# Substitutions in an antibody Fv against an alpha fucosidase A-like domain

The target was an alpha fucosidase A-like C-terminal domain-containing protein from rosids, possibly just one domain of it.

Target sequence: MQLYTSFSAAVAEMLVQSTTKDLYLLPALPRDKWANGCVKGLKARGGVTVNICWQEGDLEEFGLWSMEENSVKRLHYRGTTITAKISTGKVYTFNRRLKCVKTYSL

Starting Fv: VH: EVQLVESGGGLVKPGGSLKLSCAASGFTSSKRQSSWVRQSPEKRLEWVAEVDEDEDDAYYPDTLTGRFTISRDNAKNTLYLEMTSLRSEDTAMYYCASVAKLTLYWGQGTLVTVSA VL: DIVMTQSPSSLAVSVGEKVTMSCRSSQSKSNFFFDPLFIAWFQQKPGQSPKMLIYWASKRASGVPDRFTGSGSGTDFTLTISSVQAEDLAVYYCKQVSVIPTFGGGTKLEIK

Co-folded model of the target and the binder:
């Protein structure tokens, strides 16, 4: 497993895609070639930063936070969608089932 | 300009109860992650209670669970700390704090003295 | 609970000198996502409430002068003041931010 701290825009789009309202997790992961991995610092719309890990071609966990005003995002993974409130300066950790398991404040 | 103002501190005997208030102004939202932090006479800082902005869930250190209750009234933009079964060890300056704009804002504190 | 140990407990320096103070946690933060996101530093001047200087180990809060720098990872974190000013007289606290946040015991900075 490799930690990536910078990468091309094309690689970033394989791992996280976003609009102002939606965040798509691992939308184009090449699962047979990148079976395991973690990436830190992926930027998404709305000032959101994402850290994400996958194992055996599947989402393992991810964390996200925003430096902008409070927002509501729909999080998408393999046909599952959940709605999350994202508060400024708060860090949210989610498991592979898109359940928020921990939050951290300042 | 944001402002937090605590009140309700004072002198109370061991075993007594006290309810602190923290009035907030200047924040863009009344729903904010908010907490109480106390500072002992020895200047030690201790987090004592917290409430999330989106849920009514409250969190406490194990040693204070059952004695302290944090709550808030979003319509009045006011945070509360209800303290029961007070002990001399609870003597401290009590600060309220709220997260906004990537910082933690603190009030000026209210003094609670627990003495026979 | 995670214990935060600060050193030194106090120190005195002249204006213009460089100061480094440390904060050590009792547990390693091995979580890939949050090391070093869990550490904040606070300044408390005499008679005042604490004020946040640094969040997420190294990010300066708004209005904090460039002379304040936070760094570190794992269990060891530092706050550095590159050129101390008279108004920096204060006690400095570190805080780990988890489900149960805890503070260090503080470092008192005095100006000679």
């Amino acid at each position: 497993m490799q930690l990536y701290t910078s990468f091309s825009a094309a690689v970033a789009e394989m791992l996280v895609q976003s609009t102002t309202k939606d965040l798509y997790l691992l939308p184009a992961l090449p699962r047979d070639k990148w079976a395991n991995g973690c990436v830190k610092g992926l930027k998404a719309r709305g000032g959101v930063t994402v850290n994400i890990c996958w194992q055996e071609g599947d989402l393992e966990e991810f964390g996200l936070w925003s430096m902008e005003e409070n927002s509501v995002k729909r999080l998408h993974y393999r046909g599952t969608t959940i709605t999350a409130k994202i508060s400024t300066g708060k860090v949210y950790t989610f498991n592979r089932r898109l359940k928020c398991v921990k939050t951290y404040s300042l | 300009e944001v402002q937090l103002v605590e009140s309700g501190g004072g002198l109370v005997k061991p075993g007594g109860s006290l309810k602190l208030s923290c009035a907030a102004s200047g924040f863009t939202s009344s729903k904010r992650q908010s907490s109480w932090v106390r500072q002992s006479p020895e200047k030690r800082l201790e987090w004592v209670a917290e409430v999330d902005e989106d849920e009514d869930d409250a969190y406490y250190p194990d040693t204070l669970t059952g004695r302290f209750t944090i709550s808030r009234d979003n319509a009045k933009n006011t945070l509360y700390l209800e303290m029961t079964s007070l002990r001399s060890e609870d003597t401290a300056m009590y600060y309220c704090a709220s997260v906004a704009k990537l910082t933690l804002y603190w009030g000026q504190g209210t003094l609670v003295t627990v003495s026979a | 609970d995670i214990v935060m140990t600060q050193s030194p407990s106090s120190l005195a320096v002249s204006v213009g000198e460089k100061v480094t103070m440390s904060c050590r946690s009792s547990q390693s933060k091995s979580n890939f996502f949050f090391d070093p996101l869990f550490i904040a530093w606070f300044q408390q001047k005499p008679g005042q409430s604490p004020k946040m200087l640094i969040y997420w180990a190294s990010k300066r809060a708004s209005g904090v002068p460039d002379r304040f720098t936070g760094s570190g990872s794992g269990t060891d974190f530092t706050l550095t003041i590159s050129s101390v000013q008279a108004e920096d007289l204060a006690v400095y606290y570190c805080k780990q931010v988890s489900v149960i946040p805890t503070f260090g015991g503080g470092t008192k900075l005095e100006i000679k």

The starting site spanned strands and loops of the target. Light-chain CDR-L1 lay on the strands around target C38, C53 and V91, the heavy chain met the target's S87–K90 loop, and both chains converged on target L106, the last residue shown.

All structures and binding effects were predicted from modelled interfaces, not measured. Numbering runs sequentially along each chain. Each variant was made from, and compared with, the template, meaning the best design so far.

## Heavy-chain T28->S, light-chain Y55->D

Heavy-chain T28 in CDR-H1 had no persistent contact, while framework light-chain Y55 rested against target L106. The predicted consequence for complex formation was a loss. The variant could not be placed reliably. Aspartate is a poor neighbor for leucine, so Y55->D was the likelier cause.

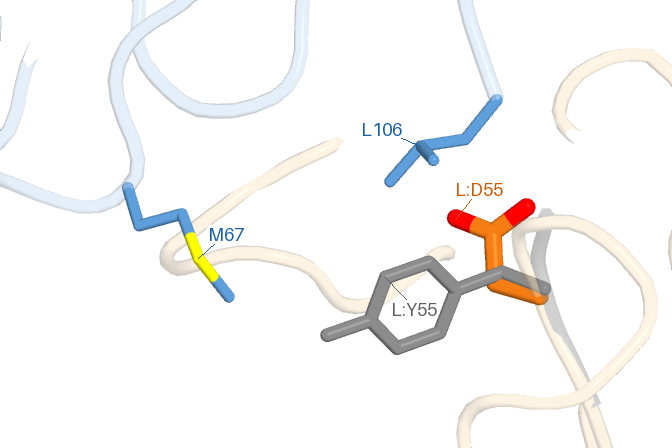
Light-chain Y55->D overlaid on the template pose near target M67 and L106, with the old side chain gray, the new one orange and target residues blue. In every panel, a dashed line is a polar contact in that particular model; only those that persist from model to model count as bonds in the text.

## Heavy-chain E53->T and V99->D, light-chain D35->W and L37->F

Heavy-chain E53 (CDR-H2) hydrogen-bonded to target S87 and Y92 and formed a salt bridge with K90, while heavy-chain V99 (CDR-H3) touched target L106. In CDR-L1, D35 grazed target K40 and L37 had no regular partner. These substitutions brought a decline in predicted binding. No dependable pose emerged. Removing the acid beside target K90 and adding one beside L106 were both plausible causes.

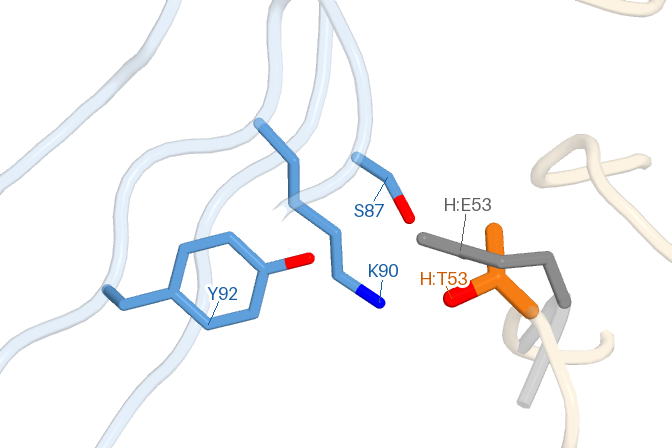
Heavy-chain E53->T overlaid on the template pose, with target S87, K90 and Y92.

## Heavy-chain R32->N and Q33->W, light-chain F33->L and F34->Y

In CDR-H1, R32 had no lasting contact and Q33 hydrogen-bonded to target S105. In CDR-L1, F33 covered target N51, I52, C53, E61 and F62, and F34 met target V91 and Y104. The set was predicted to favor binding and became the template.

Heavy-chain W33 spread across target K90, S105 and L106, while heavy-chain N32 brushed target N70 and T88. Light-chain L33 kept its predecessor's neighbors and added a backbone hydrogen bond to target N51. Light-chain Y34 hydrogen-bonded to the backbone of target F62 and G63. Broader packing and new polar contacts probably helped, but the credit could not be divided.

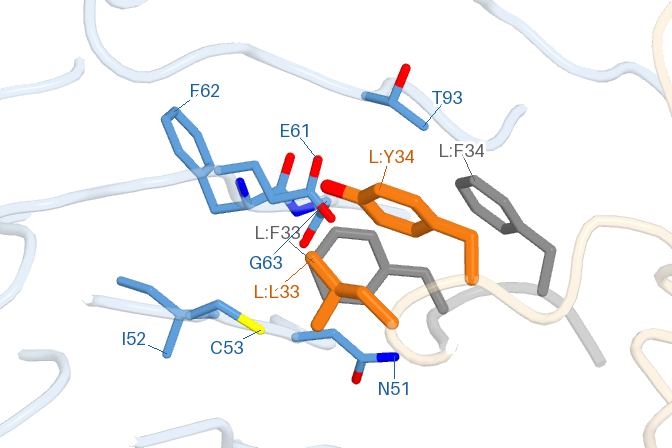
Light-chain F33->L and F34->Y, with target N51, C53, E61, F62, G63 and T93.

## Heavy-chain L102->I, light-chain K95->F

Heavy-chain L102 (CDR-H3) lay against target E68 and E69, and light-chain K95 (CDR-L3) hydrogen-bonded to the backbone of target L106. Carrying both substitutions, the modelled complex appeared far less stable than the template. Its pose was unresolved. Phenylalanine cannot replace lysine's hydrogen bond, and isoleucine's branching may also have fitted poorly.

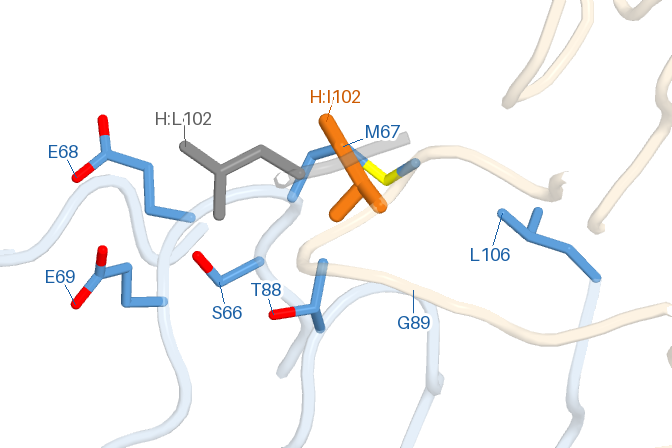
Heavy-chain L102->I overlaid on the template pose, with target M67, E68, E69 and T88.

## Heavy-chain L102->F

The same leucine beside target E68 and E69 was changed alone. The computed result was a gain in binding, and the substitution was carried forward.

Heavy-chain F102 retained both neighbors and also reached target M67, T88 and G89, while heavy-chain K101 gained a backbone hydrogen bond to target E69. The larger ring apparently bridged two target loops, outweighing polar contacts lost at target K40, F62 and K90.

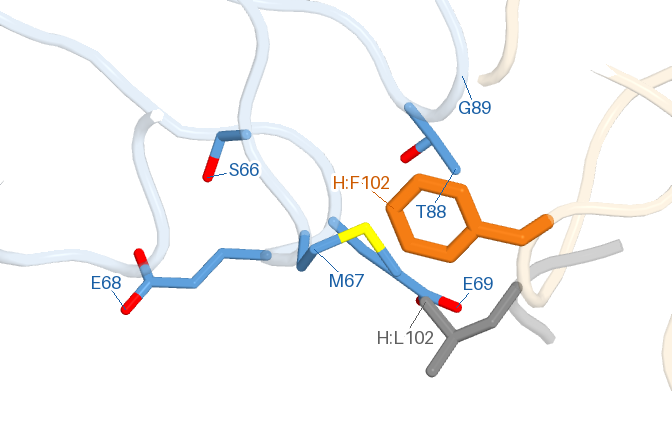
Heavy-chain L102->F, with the earlier binder overlaid on the new pose beside target M67, E68, E69, T88 and G89.

## Heavy-chain A100->P

This CDR-H3 alanine only skimmed target E69. Introducing proline gave a decline in predicted binding. The proline found no stable contact, heavy-chain K101 lost its bond to target E69, and heavy-chain F102 left target T88 and G89. Restricting the backbone probably displaced these neighbors.

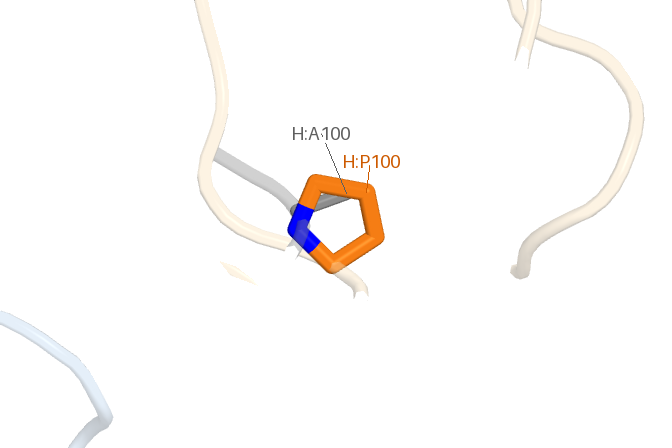
Heavy-chain A100->P, with no target residue close enough to draw.

## Heavy-chain K31->D, light-chain Y34->N

Heavy-chain K31 (CDR-H1) made a backbone hydrogen bond to target N70, and light-chain Y34 now leaned on target Y104. The pair was predicted to disfavor binding strongly. Heavy-chain D31 kept the backbone bond, whereas light-chain N34 fell out of contact. That pointed to the missing ring, although the charge reversal might have contributed.

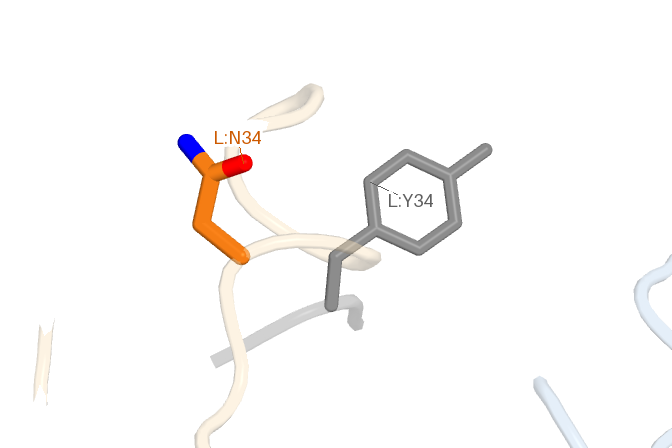
Light-chain Y34->N, with the earlier binder overlaid on the new pose and no target residue near enough to draw.

## Heavy-chain E50->D, light-chain Y55->K

Heavy-chain E50 (CDR-H2) formed a salt bridge with target K90 and a hydrogen bond to S105, while light-chain Y55 flanked target L106. The modelled complex appeared much less stable than the template. No trustworthy placement was found. The shorter acid may have fallen short of its partners, and a charge had again replaced the ring beside target L106.

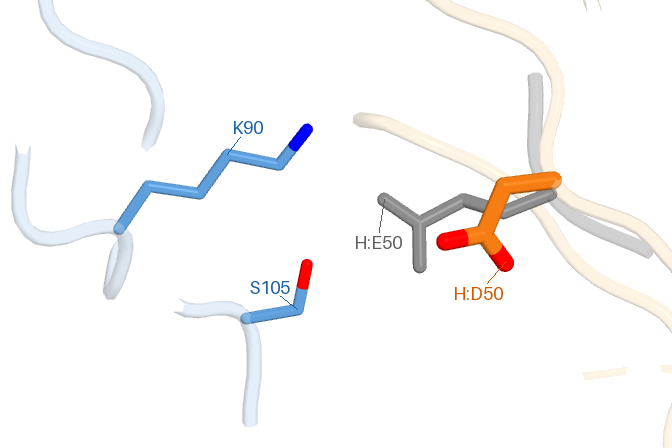
Heavy-chain E50->D overlaid on the template pose, with target K90 and S105.

## Light-chain W56->L

This CDR-L2 tryptophan contacted target W65, M67, G89, V91 and L106 and hydrogen-bonded to the G89 backbone. The predicted consequence was a large loss. Leucine kept only target W65 and L106, and heavy-chain F102 slipped off target T88 and G89. Hydrophobicity alone seemed insufficient without the indole's breadth and hydrogen-bond donor.

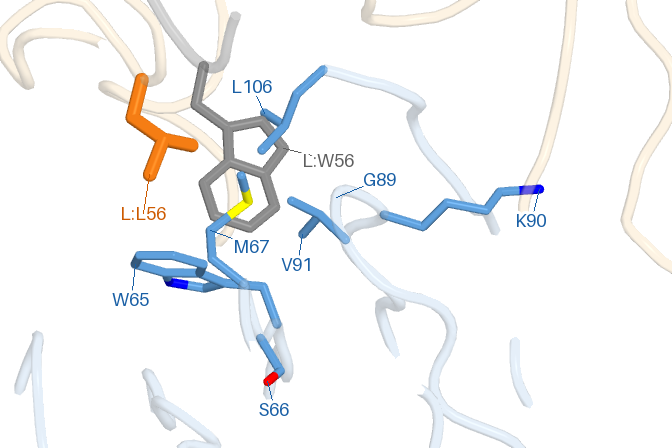
Light-chain W56->L, with target W65, M67, G89, V91 and L106.

## Heavy-chain W33->F and L104->Y, light-chain Y34->G and K95->R

Heavy-chain W33 covered target K90, S105 and L106 and bonded to the T88 backbone, while heavy-chain L104 (CDR-H3) grazed target L106. Light-chain Y34 touched target Y104, and light-chain K95 held the target L106 backbone. Together the substitutions brought a steep decline in predicted binding.

The pose shifted. Heavy-chain F33 left target T88 and L106 for T103 and Y104, and light-chain G34 merely brushed target K40. Light-chain R95 and heavy-chain Y104 preserved the earlier contacts, making the shrunken side chains the likelier causes.

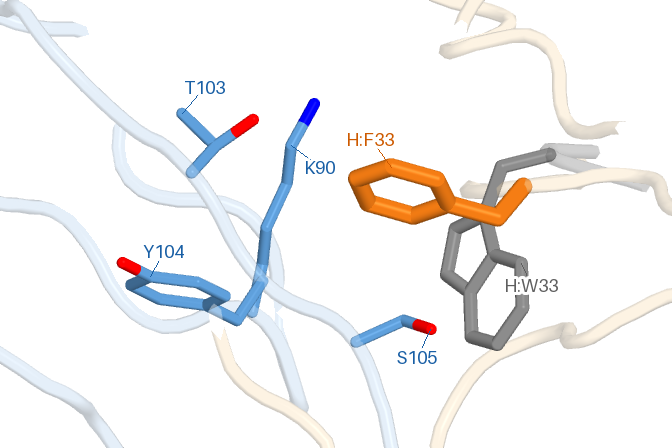
Heavy-chain W33->F, with the earlier binder overlaid on the new pose beside target K90, T103, Y104 and S105.

## Light-chain L33->R and Y34->V

Light-chain L33 sat against target N51, E61, F62 and T93, and its neighbor Y34 against target Y104. Applied to the template, the pair strongly disfavored modelled binding. The pose became uncertain. Arginine may have been too long and polar for this spot despite target E61, and valine lacked tyrosine's reach.

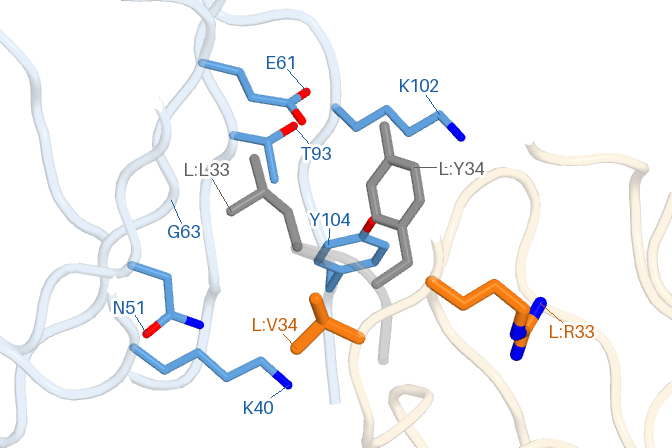
Light-chain L33->R and Y34->V overlaid on the template pose, with target N51, E61, T93 and Y104.

## Light-chain F32->Q and S98->W

Light-chain F32 (CDR-L1) covered target C38, V39, K40 and C53, while light-chain S98 (CDR-L3) lightly touched target K102 and Y104. The computed complex appeared far less stable than the template. It settled into no clear arrangement. Glutamine probably suited the largely nonpolar patch poorly, and tryptophan may have crowded the interface.

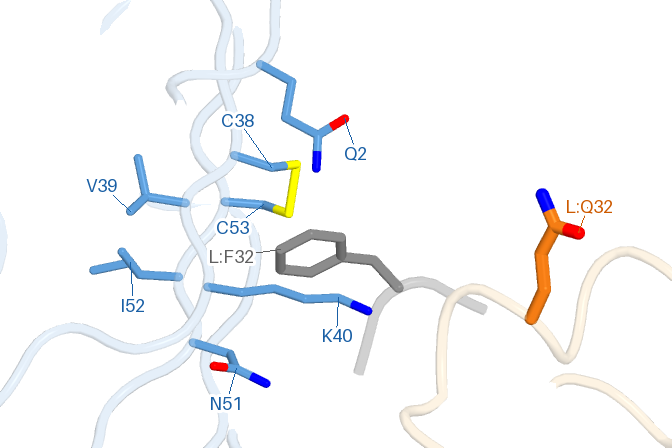
Light-chain F32->Q overlaid on the template pose, with target C38, V39, K40 and C53.

## Light-chain F32->Y and I100->T

Light-chain F32 lay on that same patch, and light-chain I100 (CDR-L3) had no consistent contact. The predicted effect on complex formation was a gain, and this became the template.

Light-chain Y32 packed against target L3 and made a backbone hydrogen bond to target K40. Light-chain Y34 gained target N51, while light-chain L33 left target E61 and F62. As T100 stayed out of contact, a resettling of CDR-L1 was the likelier explanation, though neither substitution was tested alone.

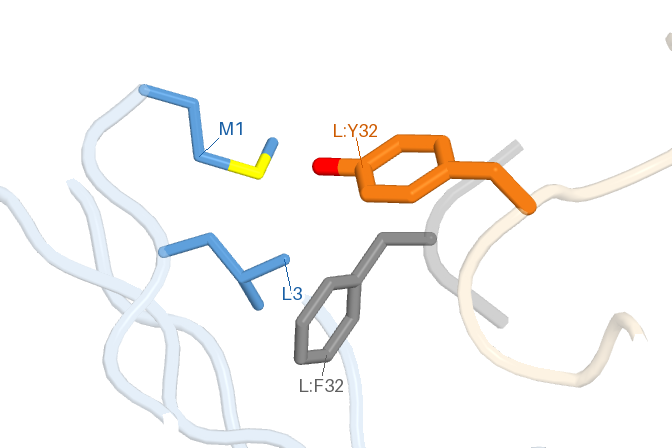
Light-chain F32->Y, with the earlier binder overlaid on the new pose beside target M1 and L3.

## Heavy-chain E53->Q, light-chain S98->Y

Heavy-chain E53 still engaged target S87, K90 and Y92, and light-chain S98 skimmed target K102 and Y104. Introducing both substitutions lowered predicted binding. Heavy-chain Q53 kept only the bond to target S87. Light-chain Y98 packed against target Y104, but this apparently did not offset the missing salt bridge and other lost contacts.

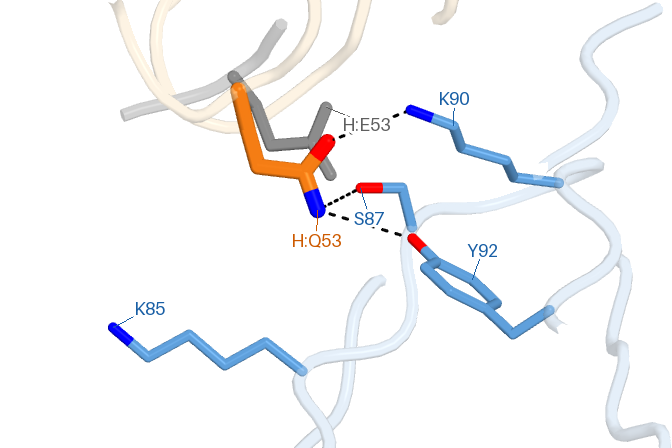
Heavy-chain E53->Q, with target K85, S87, K90 and Y92.

## Heavy-chain K101->G, light-chain S98->Y

Heavy-chain K101 (CDR-H3) rested on target E69, and light-chain S98 remained marginal to target K102 and Y104. The pair was predicted to disfavor binding. Heavy-chain G101 made a backbone hydrogen bond to target E69, and light-chain Y98 added no firm contact. The contacts did not clearly explain the result, though glycine may have loosened the loop.

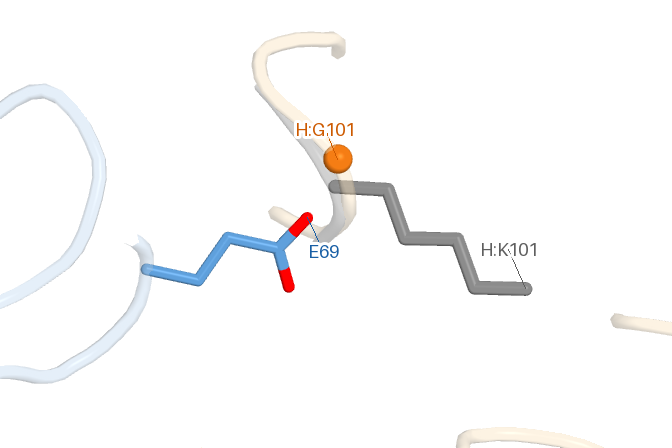
Heavy-chain K101->G, with target E69.

## Light-chain P36->F

This CDR-L1 proline had no sustained contact with the target. With phenylalanine there, the modelled complex appeared much less stable than the template. No credible pose remained. Contacts offered no explanation, but proline may have shaped the loop carrying light-chain residues 32–34.

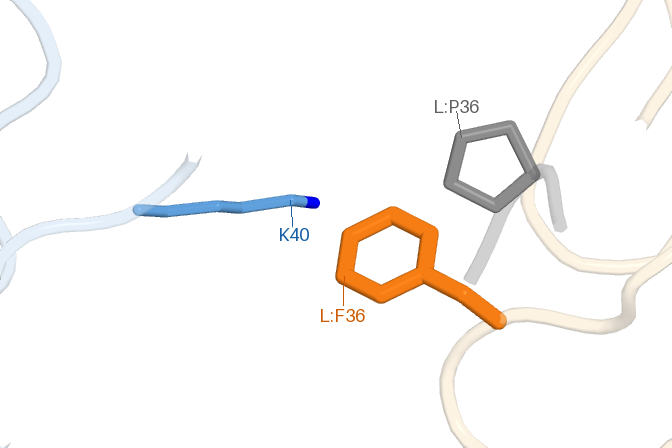
Light-chain P36->F overlaid on the template pose, with target K40.

## The resulting design

The best design carried heavy-chain R32->N, Q33->W and L102->F with light-chain F32->Y, F33->L, F34->Y and I100->T. Its predicted binding was far better than that of the starting Fv, with moderate confidence in the interface.

Final Fv: VH: EVQLVESGGGLVKPGGSLKLSCAASGFTSSKNWSSWVRQSPEKRLEWVAEVDEDEDDAYYPDTLTGRFTISRDNAKNTLYLEMTSLRSEDTAMYYCASVAKFTLYWGQGTLVTVSA VL: DIVMTQSPSSLAVSVGEKVTMSCRSSQSKSNYLYDPLFIAWFQQKPGQSPKMLIYWASKRASGVPDRFTGSGSGTDFTLTISSVQAEDLAVYYCKQVSVTPTFGGGTKLEIK

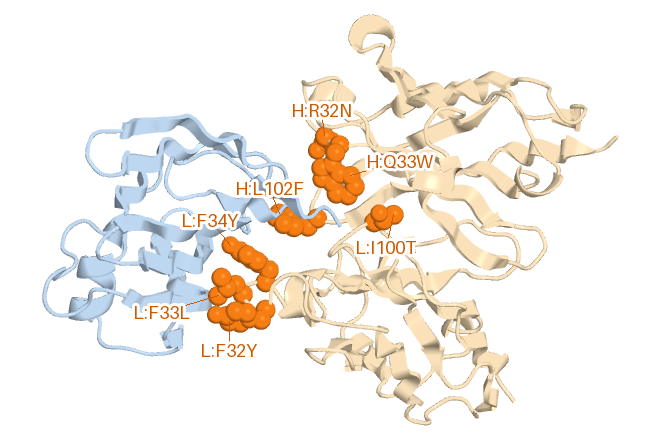
The final complex, with the target pale blue, the binder pale orange and side chains that differ from the start as orange spheres.

## What this target wants

The predictions favored broad aromatic side chains at the center of the site. Light-chain W56 spanned target W65, M67, V91 and L106, and heavy-chain F102 bridged the target's M67–E69 and T88–G89 loops. Single substitutions supported both. Heavy-chain W33 and light-chain Y55 further enclosed target L106, though their evidence came from combined changes.

On the target's strands, the models favored a ring at light-chain 32, a nonpolar residue at 33 and tyrosine at 34, which finally packed against target W65 and V91 and hydrogen-bonded to E61 and the G63 backbone. The favored polar pattern was acidic heavy-chain D52 and E53 at target K90, heavy-chain E50 reaching target S105, and a donor such as light-chain K95 for the target L106 backbone.

The predictions argued against shrinking the interface aromatics, introducing charges at light-chain 55, neutralizing heavy-chain E53 or enlarging light-chain S98, although the last three were never isolated. They also favored keeping light-chain P36 and avoiding proline at heavy-chain 100, positions that made little contact but probably set the shape of their loops.